# Antibody variants against a Bacillota XRE family regulator

The binder covered a largely polar surface on a DNA-binding XRE family transcriptional regulator from Bacillota. Helices and adjoining loops there presented glutamine, asparagine and acidic side chains alongside a small patch of leucine and phenylalanine.

Target sequence: MVRNLKPQEVFAQRLKELREENQLTQEQLADQISTSKQVISRYEKNQREPGINIVAKIADFFQVSIDYLAGKINHK

Starting antibody Fv: VH: EVQLVESGAEVKKPGSSVKVSCKASGYTFTDYFMHWVRQAPGQGLEWMGGIVLKRDRTYYAQKFQGRVTITADESTSTAYMELSSLRSEDTAVYYCARTLLQAIHAMAVWGQGTTVTVSS VL: QSALTQPASVSGSLGQSVTISCTGTSSDVRNLLLVSWYQQHPGKAPNLMIYEKKRASGVSNRFSGSKSGNTASLTISGLQAEDEADYYCSSLYNVNNIVFGGGTKLTVL

Backbone model:
């Protein structure tokens, strides 16, 4: 893990990793958190910053901490 | 011709362990989730956990955490579920079930079921 | 406690339609997500019928699935004797929690 990545960059990377580990499509994940496939794609490409409510929904769905998604810790 | 063939029926005493195997054929074993679902006599279906080897991920229902171990062996295309500290309420049919590709949830192919009876 | 509530039984006559409901009971869940439906005949393993709104391979178009908010429904039209079975819904609450409903026994009269 690159130590100087910004929280948004870490979120993009870890979101994609978690989604693929669980064999979910972007559309399936978008449906899970009540957003669009296009929004998930932009999060994963670091082209859109997620709001705190979205980060919380993603953390809850993948059963990880917000700290993990933001890069404050490296352990799920 | 996708098939899941489970190991034979088991009769166990309370406090012991059982390990059920599920041999898969007809598909790329590592690419799909394999789940374990049990059904006590006259009861509904209960998810126990799952595994997907390509991602090196194993998932456990909280009820069974600490008592169940789910593993798989790519070289033999075989998944395993081991349940320890058996009680009479663990008497059930144990199914392995493979999902559709790109799905964590849709259990499309099922084994024939393994009856595990726990009695003294 | 089950997070998915199904009626214990439903019945219908040959040729008619029935609908089996599946309702989330958690106040934290606004939508049922990744819903699947399974048919199980006595002594047999379950068969996947519907995943989300799509029919599994080989499943008759008499079976259809729908969802509105916290409730999913399985509709079986043109009831046949072989449709008499137990039916289970399932939903993915989070990656560590796949939940089945309690099951519905369908009787064909």
């Amino acid at each position: 893990m690159v130590r100087n990545l910004k929280p948004q960059e870490v979120f993009a990377q870890r979101l994609k990793e978690l989604r693929e580990e669980n064999q979910l499509t972007q559309e399936q994940l978008a449906d899970q958190i009540s957003t669009s496939k296009q929004v998930i794609s932009r999060y994963e490409k670091n082209q859109r910053e997620p709001g705190i409510n979205i980060v919380a929904k993603i953390a809850d769905f993948f059963q990880v901490s917000i700290d993990y998604l933001a890069g404050k810790i490296n352990h799920k | 011709e996708v098939q899941l063939v489970e190991s034979g029926a088991e009769v166990k005493k309370p406090g012991s362990s059982v390990k059920v195997s599920c041999k898969a054929s007809g598909y790329t074993f590592t690419d799909y989730f394999m789940h374990w679902v049990r059904q006590a006599p006259g009861q509904g279906l209960e998810w126990m956990g799952g595994i997907v080897l390509k991602r090196d991920r194993t998932y456990y229902a909280q009820k069974f955490q600490g008592r169940v171990t789910i593993t798989a062996d790519e070289s033999t295309s075989t998944a395993y579920m081991e349940l320890s500290s058996l009680r009479s309420e663990d008497t059930a049919v144990y199914y392995c079930a493979r999902t559709l590709l790109q799905a964590i949830h849709a259990m499309a192919v099922w084994g024939q079921g393994t009856t595990v009876t726990v009695s003294s | 406690q089950s997070a998915l509530t199904q009626p214990a039984s439903v019945s219908g006559s040959l040729g008619q339609s029935v609908t089996i409901s599946c309702t989330g009971t958690s106040s934290d869940v606004r939508n049922l997500l990744l819903v699947s439906w399974y048919q199980q005949h006595p002594g047999k393993a379950p068969n996947l019928m519907i995943y989300e709104k799509k029919r599994a391979s080989g499943v008759s178009n008499r079976f259809s699935g729908s969802k509105s908010g916290n409730t999913a429904s399985l509709t079986i039209s043109g009831l046949q004797a072989e449709d008499e079975a137990d039916y289970y819904c399932s939903s993915l609450y989070n990656v560590n929690n796949i939940v089945f409903g309690g099951g519905t026994k369908l009787t064909v009269l």

All structures and binding effects described here were inferred by computation, not observed in experiments. Numbering runs sequentially along each chain, and binder residues carry the prefix VH or VL. Each variant was made from, and compared with, the baseline, meaning the best design up to that point.

## VH R55→Y

VH R55→Y, in CDR-H2, outperformed the starting design in silico and became the baseline. Arginine had rested against target E20 and E21 and hydrogen-bonded to the backbone of the former. Tyrosine kept the packing without the bond, suggesting that covering these glutamates mattered more than offering them a positive charge.

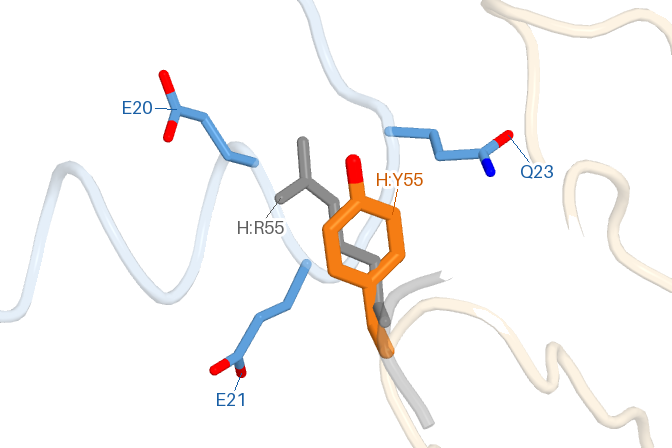
VH R55→Y is shown with the old side chain in gray, the new one in orange, and target E20, E21 and Q23 in blue. The close-ups each come from a single predicted structure, whose polar contacts are dashed; only those that persist from model to model count as bonds in the text.

## VL L33→N

With VL L33→N in CDR-L1, the design was more likely to bind, by the model, and the mutation was kept. Leucine had lain against target D31 and Q32. Asparagine stayed against target Q32 and hydrogen-bonded to the backbone of target D31, so an amide probably suited this polar stretch better.

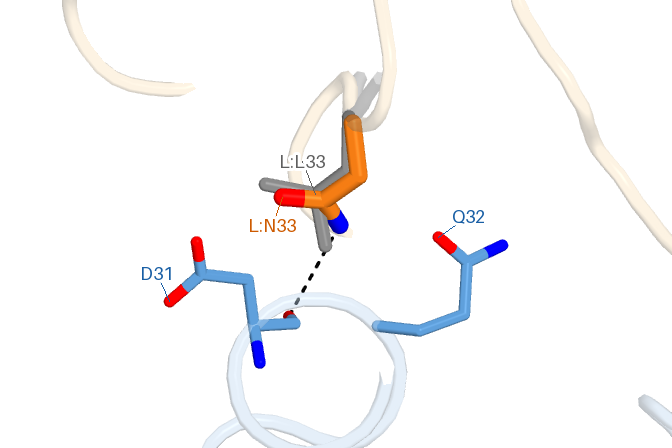
VL L33→N appears beside target D31 and Q32.

## VL L92→R

The CDR-L3 mutation VL L92→R was far inferior by the score. Leucine had contacted target F61 while its backbone bonded to target Q32. The variant could not be placed reliably, leaving its contacts unknown, but a long, charged side chain may have fitted poorly beside the phenyl ring.

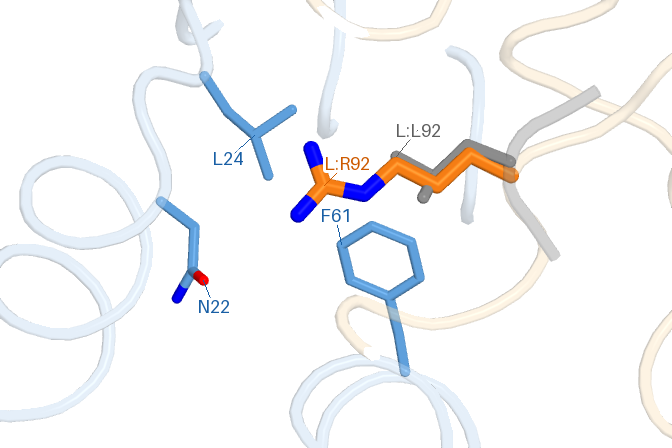
VL L92→R is drawn with target N22, L24 and F61.

## VH Q102→T

VH Q102→T, in CDR-H3, performed about like the baseline in silico and was not kept. Both residues bonded to target Q28 through their backbone, an interaction that need not depend on the side chain.

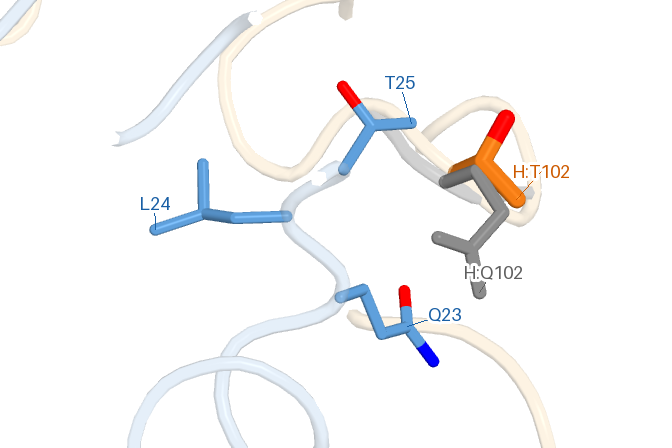
Target Q23, L24 and T25 accompany VH Q102→T.

## VH Q102→N

By the model, VH Q102→N was about as likely to bind as the baseline, which stayed in place. The backbone hydrogen bond moved from target Q28 to target Q23, apparently an even exchange.

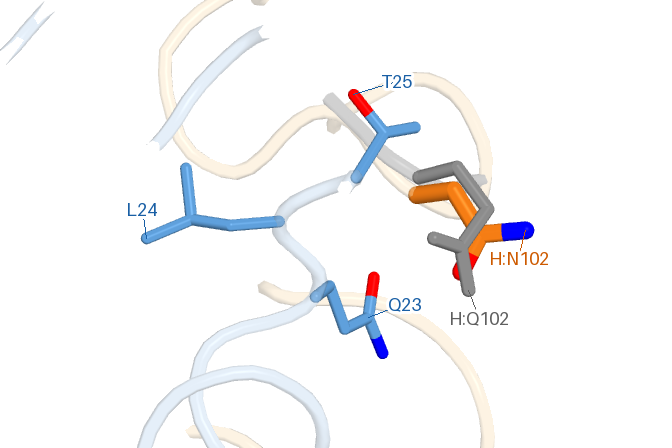
VH Q102→N is shown near target Q23, L24 and T25.

## VH L101→H

VH L101→H, also in CDR-H3, came out roughly level by the score and was not adopted. Leucine had only grazed target Q23, and histidine found no lasting partner. The backbone bond from VH Q102 to target Q28 disappeared at no evident cost.

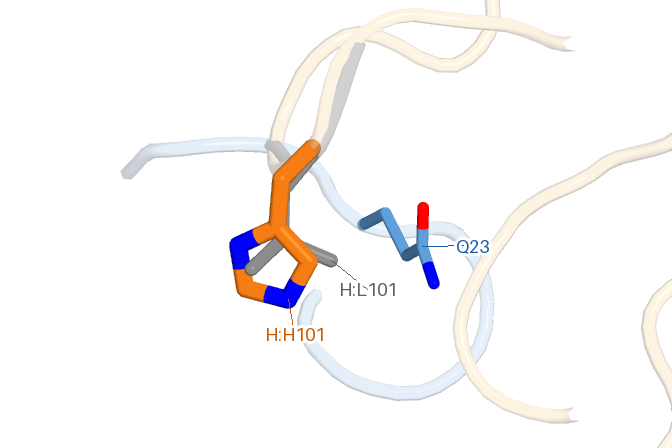
VH L101→H appears with target Q23.

## VL N96→H

The VL N96→H variant underperformed in silico and was dropped. Asparagine and histidine both leaned on target Q63 from CDR-L3, so the contacts did not explain the decline.

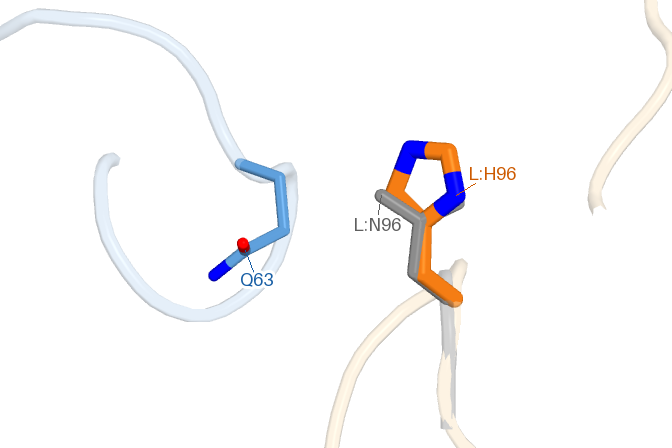
Target Q63 is drawn beside VL N96→H.

## VL R30→K

VL R30→K, in CDR-L1, made little difference by the score, and arginine stayed. It had merely brushed target Q32, while lysine kept the charge but made no consistent contact, as might be expected of a peripheral position.

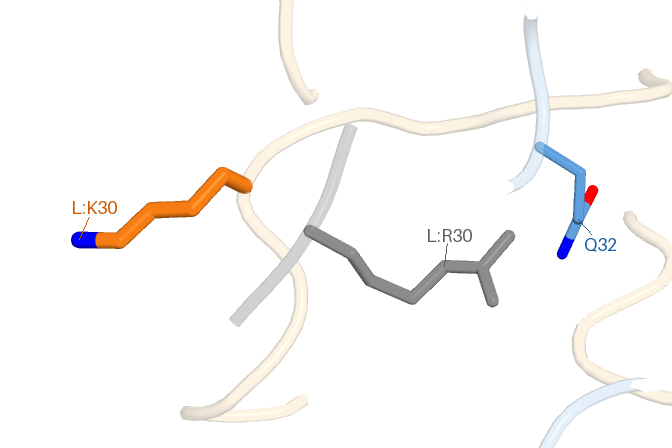
VL R30→K is pictured with target Q32.

## VH Y32→L

VH Y32→L, in CDR-H1, left the design less likely to bind, by the model. Either residue scarcely reached target Q23. Elsewhere, VH Y55 gained a bond to the backbone of target E20 and VH Q102 met target T25, while VH F33 came away from target N22. The tyrosine may have acted indirectly, by supporting the loops.

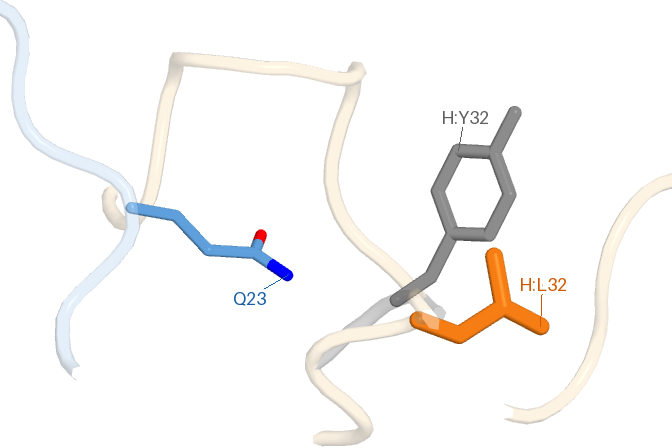
The close-up shows VH Y32→L and target Q23.

## VL N94→V

By the score, VL N94→V was inferior to the baseline. Valine sat against target F61 and Q63, just as asparagine had, so the contacts offered no explanation. A β-branched residue may have suited the shape of CDR-L3 less well.

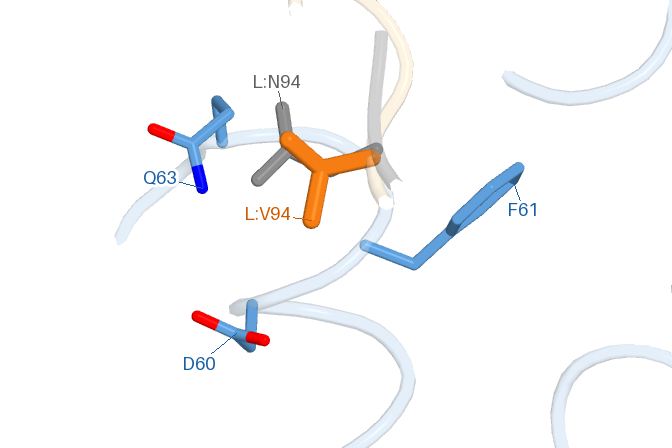
VL N94→V appears with target D60, F61 and Q63.

## VL E52→N

VL E52→N, in CDR-L2, underperformed the baseline in silico. Glutamate had hydrogen-bonded to target Q28, whereas asparagine hardly touched it. The shorter, neutral side chain probably lacked the reach to keep that bond.

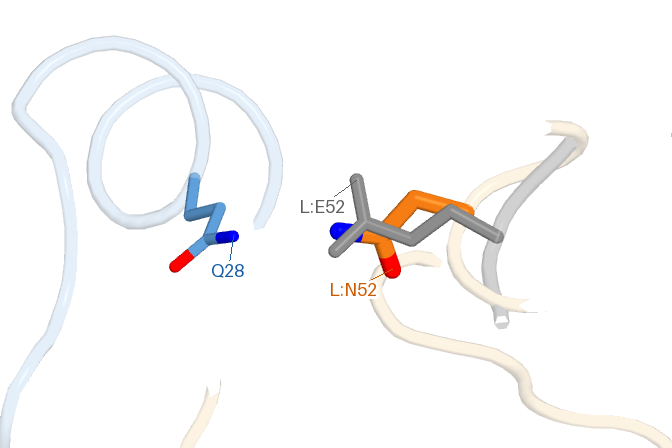
VL E52→N is shown next to target Q28.

## VH F33→A

VH F33→A, in CDR-H1, was superior by the score and joined the baseline. Phenylalanine had covered target N22 and Q23, while alanine only skimmed the latter. VH R57 gained a hydrogen bond to target N22, suggesting that removing the ring made room for it. The variant prevailed even though VL N96 lost contact with target Q63 and VL E52 came near the like charge of target D31.

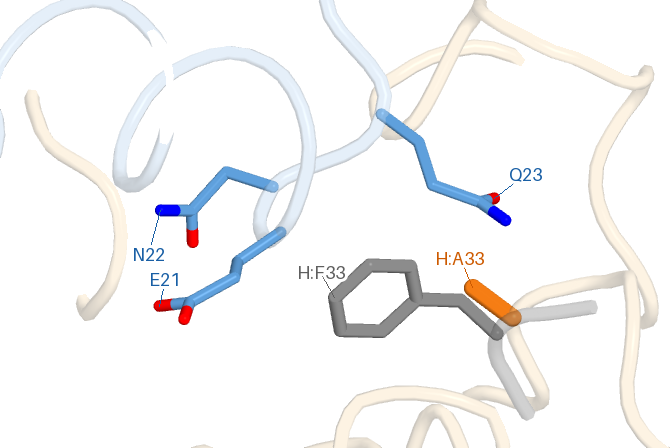
VH F33→A is drawn with target E21, N22 and Q23.

## VL L34→H

The design carrying VL L34→H in CDR-L1 was less likely to bind, by the model. Histidine retained leucine's packing against target Q28 and added hydrogen bonds to that residue's backbone and to target Q32. However, the bonds from VL E52 to target Q28 and from VH R57 to target N22 were lost, and VH I104 shifted from target L24 to target N22. These disturbances apparently outweighed the additions.

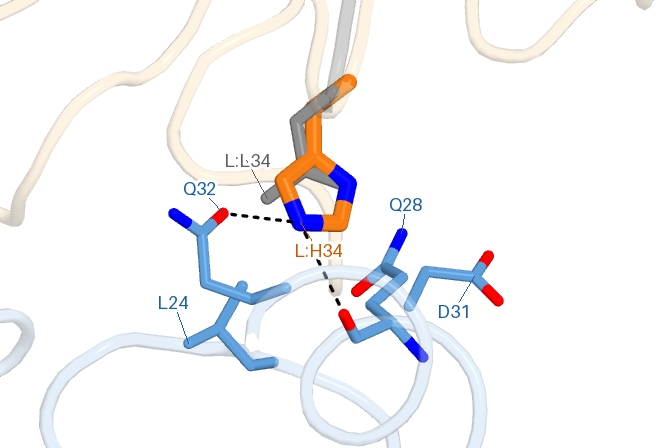
Target L24, Q28, D31 and Q32 are shown with VL L34→H.

## VH Y55→T

VH Y55→T underperformed by a wide margin in silico. Tyrosine had spanned target E20 and E21, but threonine held no stable contact. VH R57 also lost its bond to target N22, which VH I104 now touched. Unlike arginine or tyrosine, threonine seemed too short to reach the glutamates.

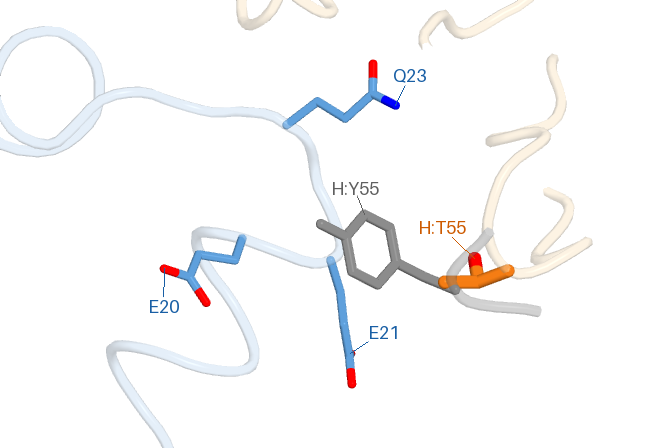
VH Y55→T appears alongside target E20, E21 and Q23.

## VL N94→Y

By the model, VL N94→Y made binding far less likely. Tyrosine still met target Q63 but exchanged target F61 for target D60. Neighbouring VL V95 lost target Q63, and VH R57 lost its bond to target N22. With valine also unfavourable, this position appeared to prefer a compact, polar residue.

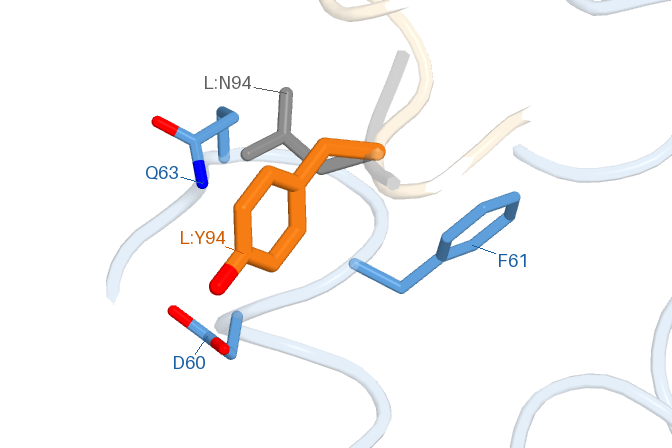
VL N94→Y is pictured with target D60, F61 and Q63.

## VH D31→Q

VH D31→Q, in CDR-H1, roughly matched the baseline in silico and was not carried forward. The residue's backbone bond to target Q23 persisted, and VH I104 picked up contact with target N22. The negative charge seemed dispensable.

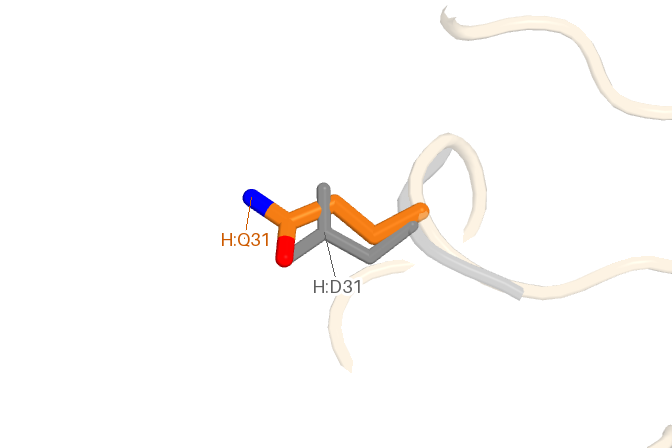
VH D31→Q is shown with no target residue close enough to draw.

## VL L34→N

VL L34→N was comparable to the baseline by the score, so leucine remained. Asparagine preserved the packing against target Q28, bonded to target Q32 and made a backbone bond with target D31. VH I104 gained a backbone-to-backbone bond with target Q23, VH H105 met target Q28, and VL N33 met target D31. Against this, VL Y93 lost its backbone bond to target Q32. More contacts did not amount to a better prediction.

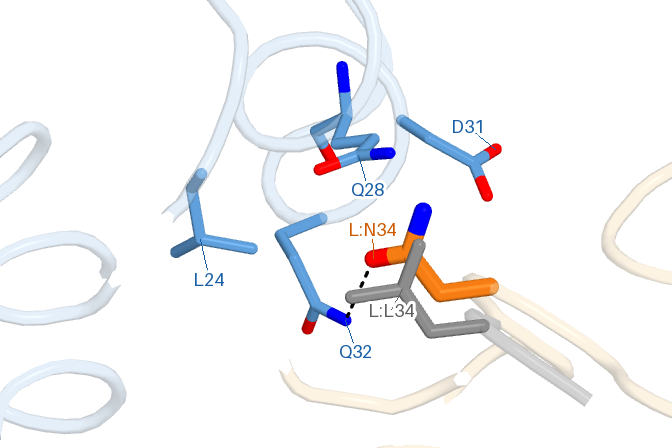
VL L34→N is drawn beside target L24, Q28, D31 and Q32.

## VH A33→Q

VH A33→Q proved far inferior by the score. Where alanine had just grazed target Q23, glutamine hydrogen-bonded to it and to the backbone of target N22. Yet VH R57 lost its bond to target N22, VL V95 lost its packing there, and VH A103 lost its backbone pairing with target Q23. As with phenylalanine, a larger side chain probably obstructed more useful partners.

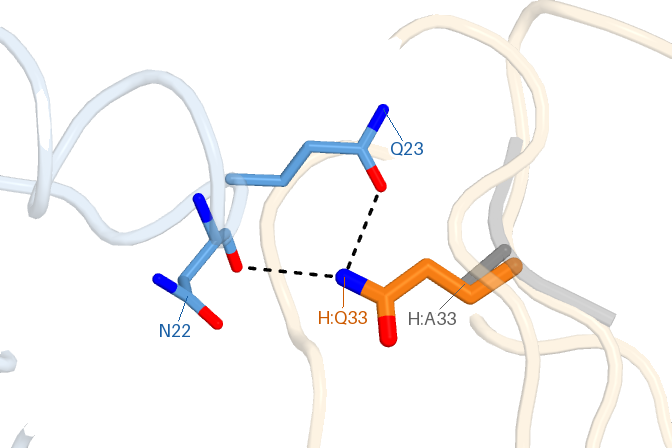
VH A33→Q appears with target N22 and Q23.

## The combined design: VH F33→A / VH R55→Y / VL L33→N

The best design carried these three mutations. It far outperformed the start in silico, and its interface was predicted with confidence.

Final sequence: VH: EVQLVESGAEVKKPGSSVKVSCKASGYTFTDYAMHWVRQAPGQGLEWMGGIVLKYDRTYYAQKFQGRVTITADESTSTAYMELSSLRSEDTAVYYCARTLLQAIHAMAVWGQGTTVTVSS VL: QSALTQPASVSGSLGQSVTISCTGTSSDVRNLNLVSWYQQHPGKAPNLMIYEKKRASGVSNRFSGSKSGNTASLTISGLQAEDEADYYCSSLYNVNNIVFGGGTKLTVL

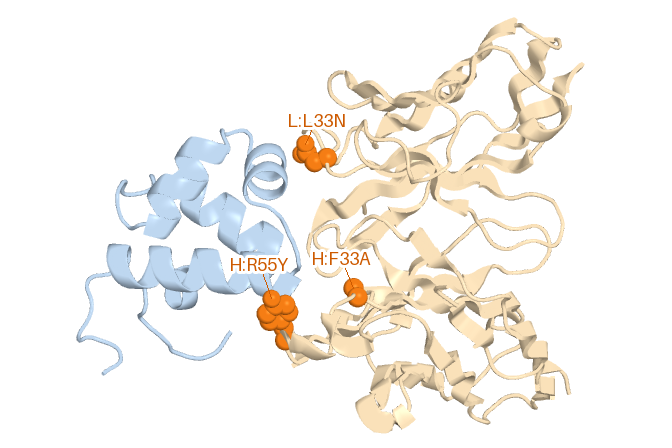
The whole final complex shows the target in pale blue and the binder in pale orange, with side chains that differ from the start as orange spheres.

## What the predictions favored

Around target E20 to Q23, the predictions favored a large side chain at VH 55, with tyrosine the best tried, and a small one at VH 33. In that arrangement, both VH R57 and VH Y59 hydrogen-bonded to target N22. VH D31, VH Q102 and VH A103 bonded through their backbones, and the first two tolerated substitution.

Along target Q28 to Q32, the preferred partners were asparagine at VL 33 and glutamate at VL 52, with leucine or asparagine at VL 34. The hydrophobic patch took nonpolar residues: VH I104 on target L24, and VL L92 and VL V95 on target F61. Beside them, asparagine was favored at VL 94 and VL 96.

The predictions argued most strongly against arginine at VL 92, tyrosine at VL 94, a short side chain at VH 55 and glutamine at VH 33. They also disfavored leucine in place of VH Y32 and histidine at VL 34. New hydrogen bonds brought no predicted benefit when they came at the expense of those made by other binder residues.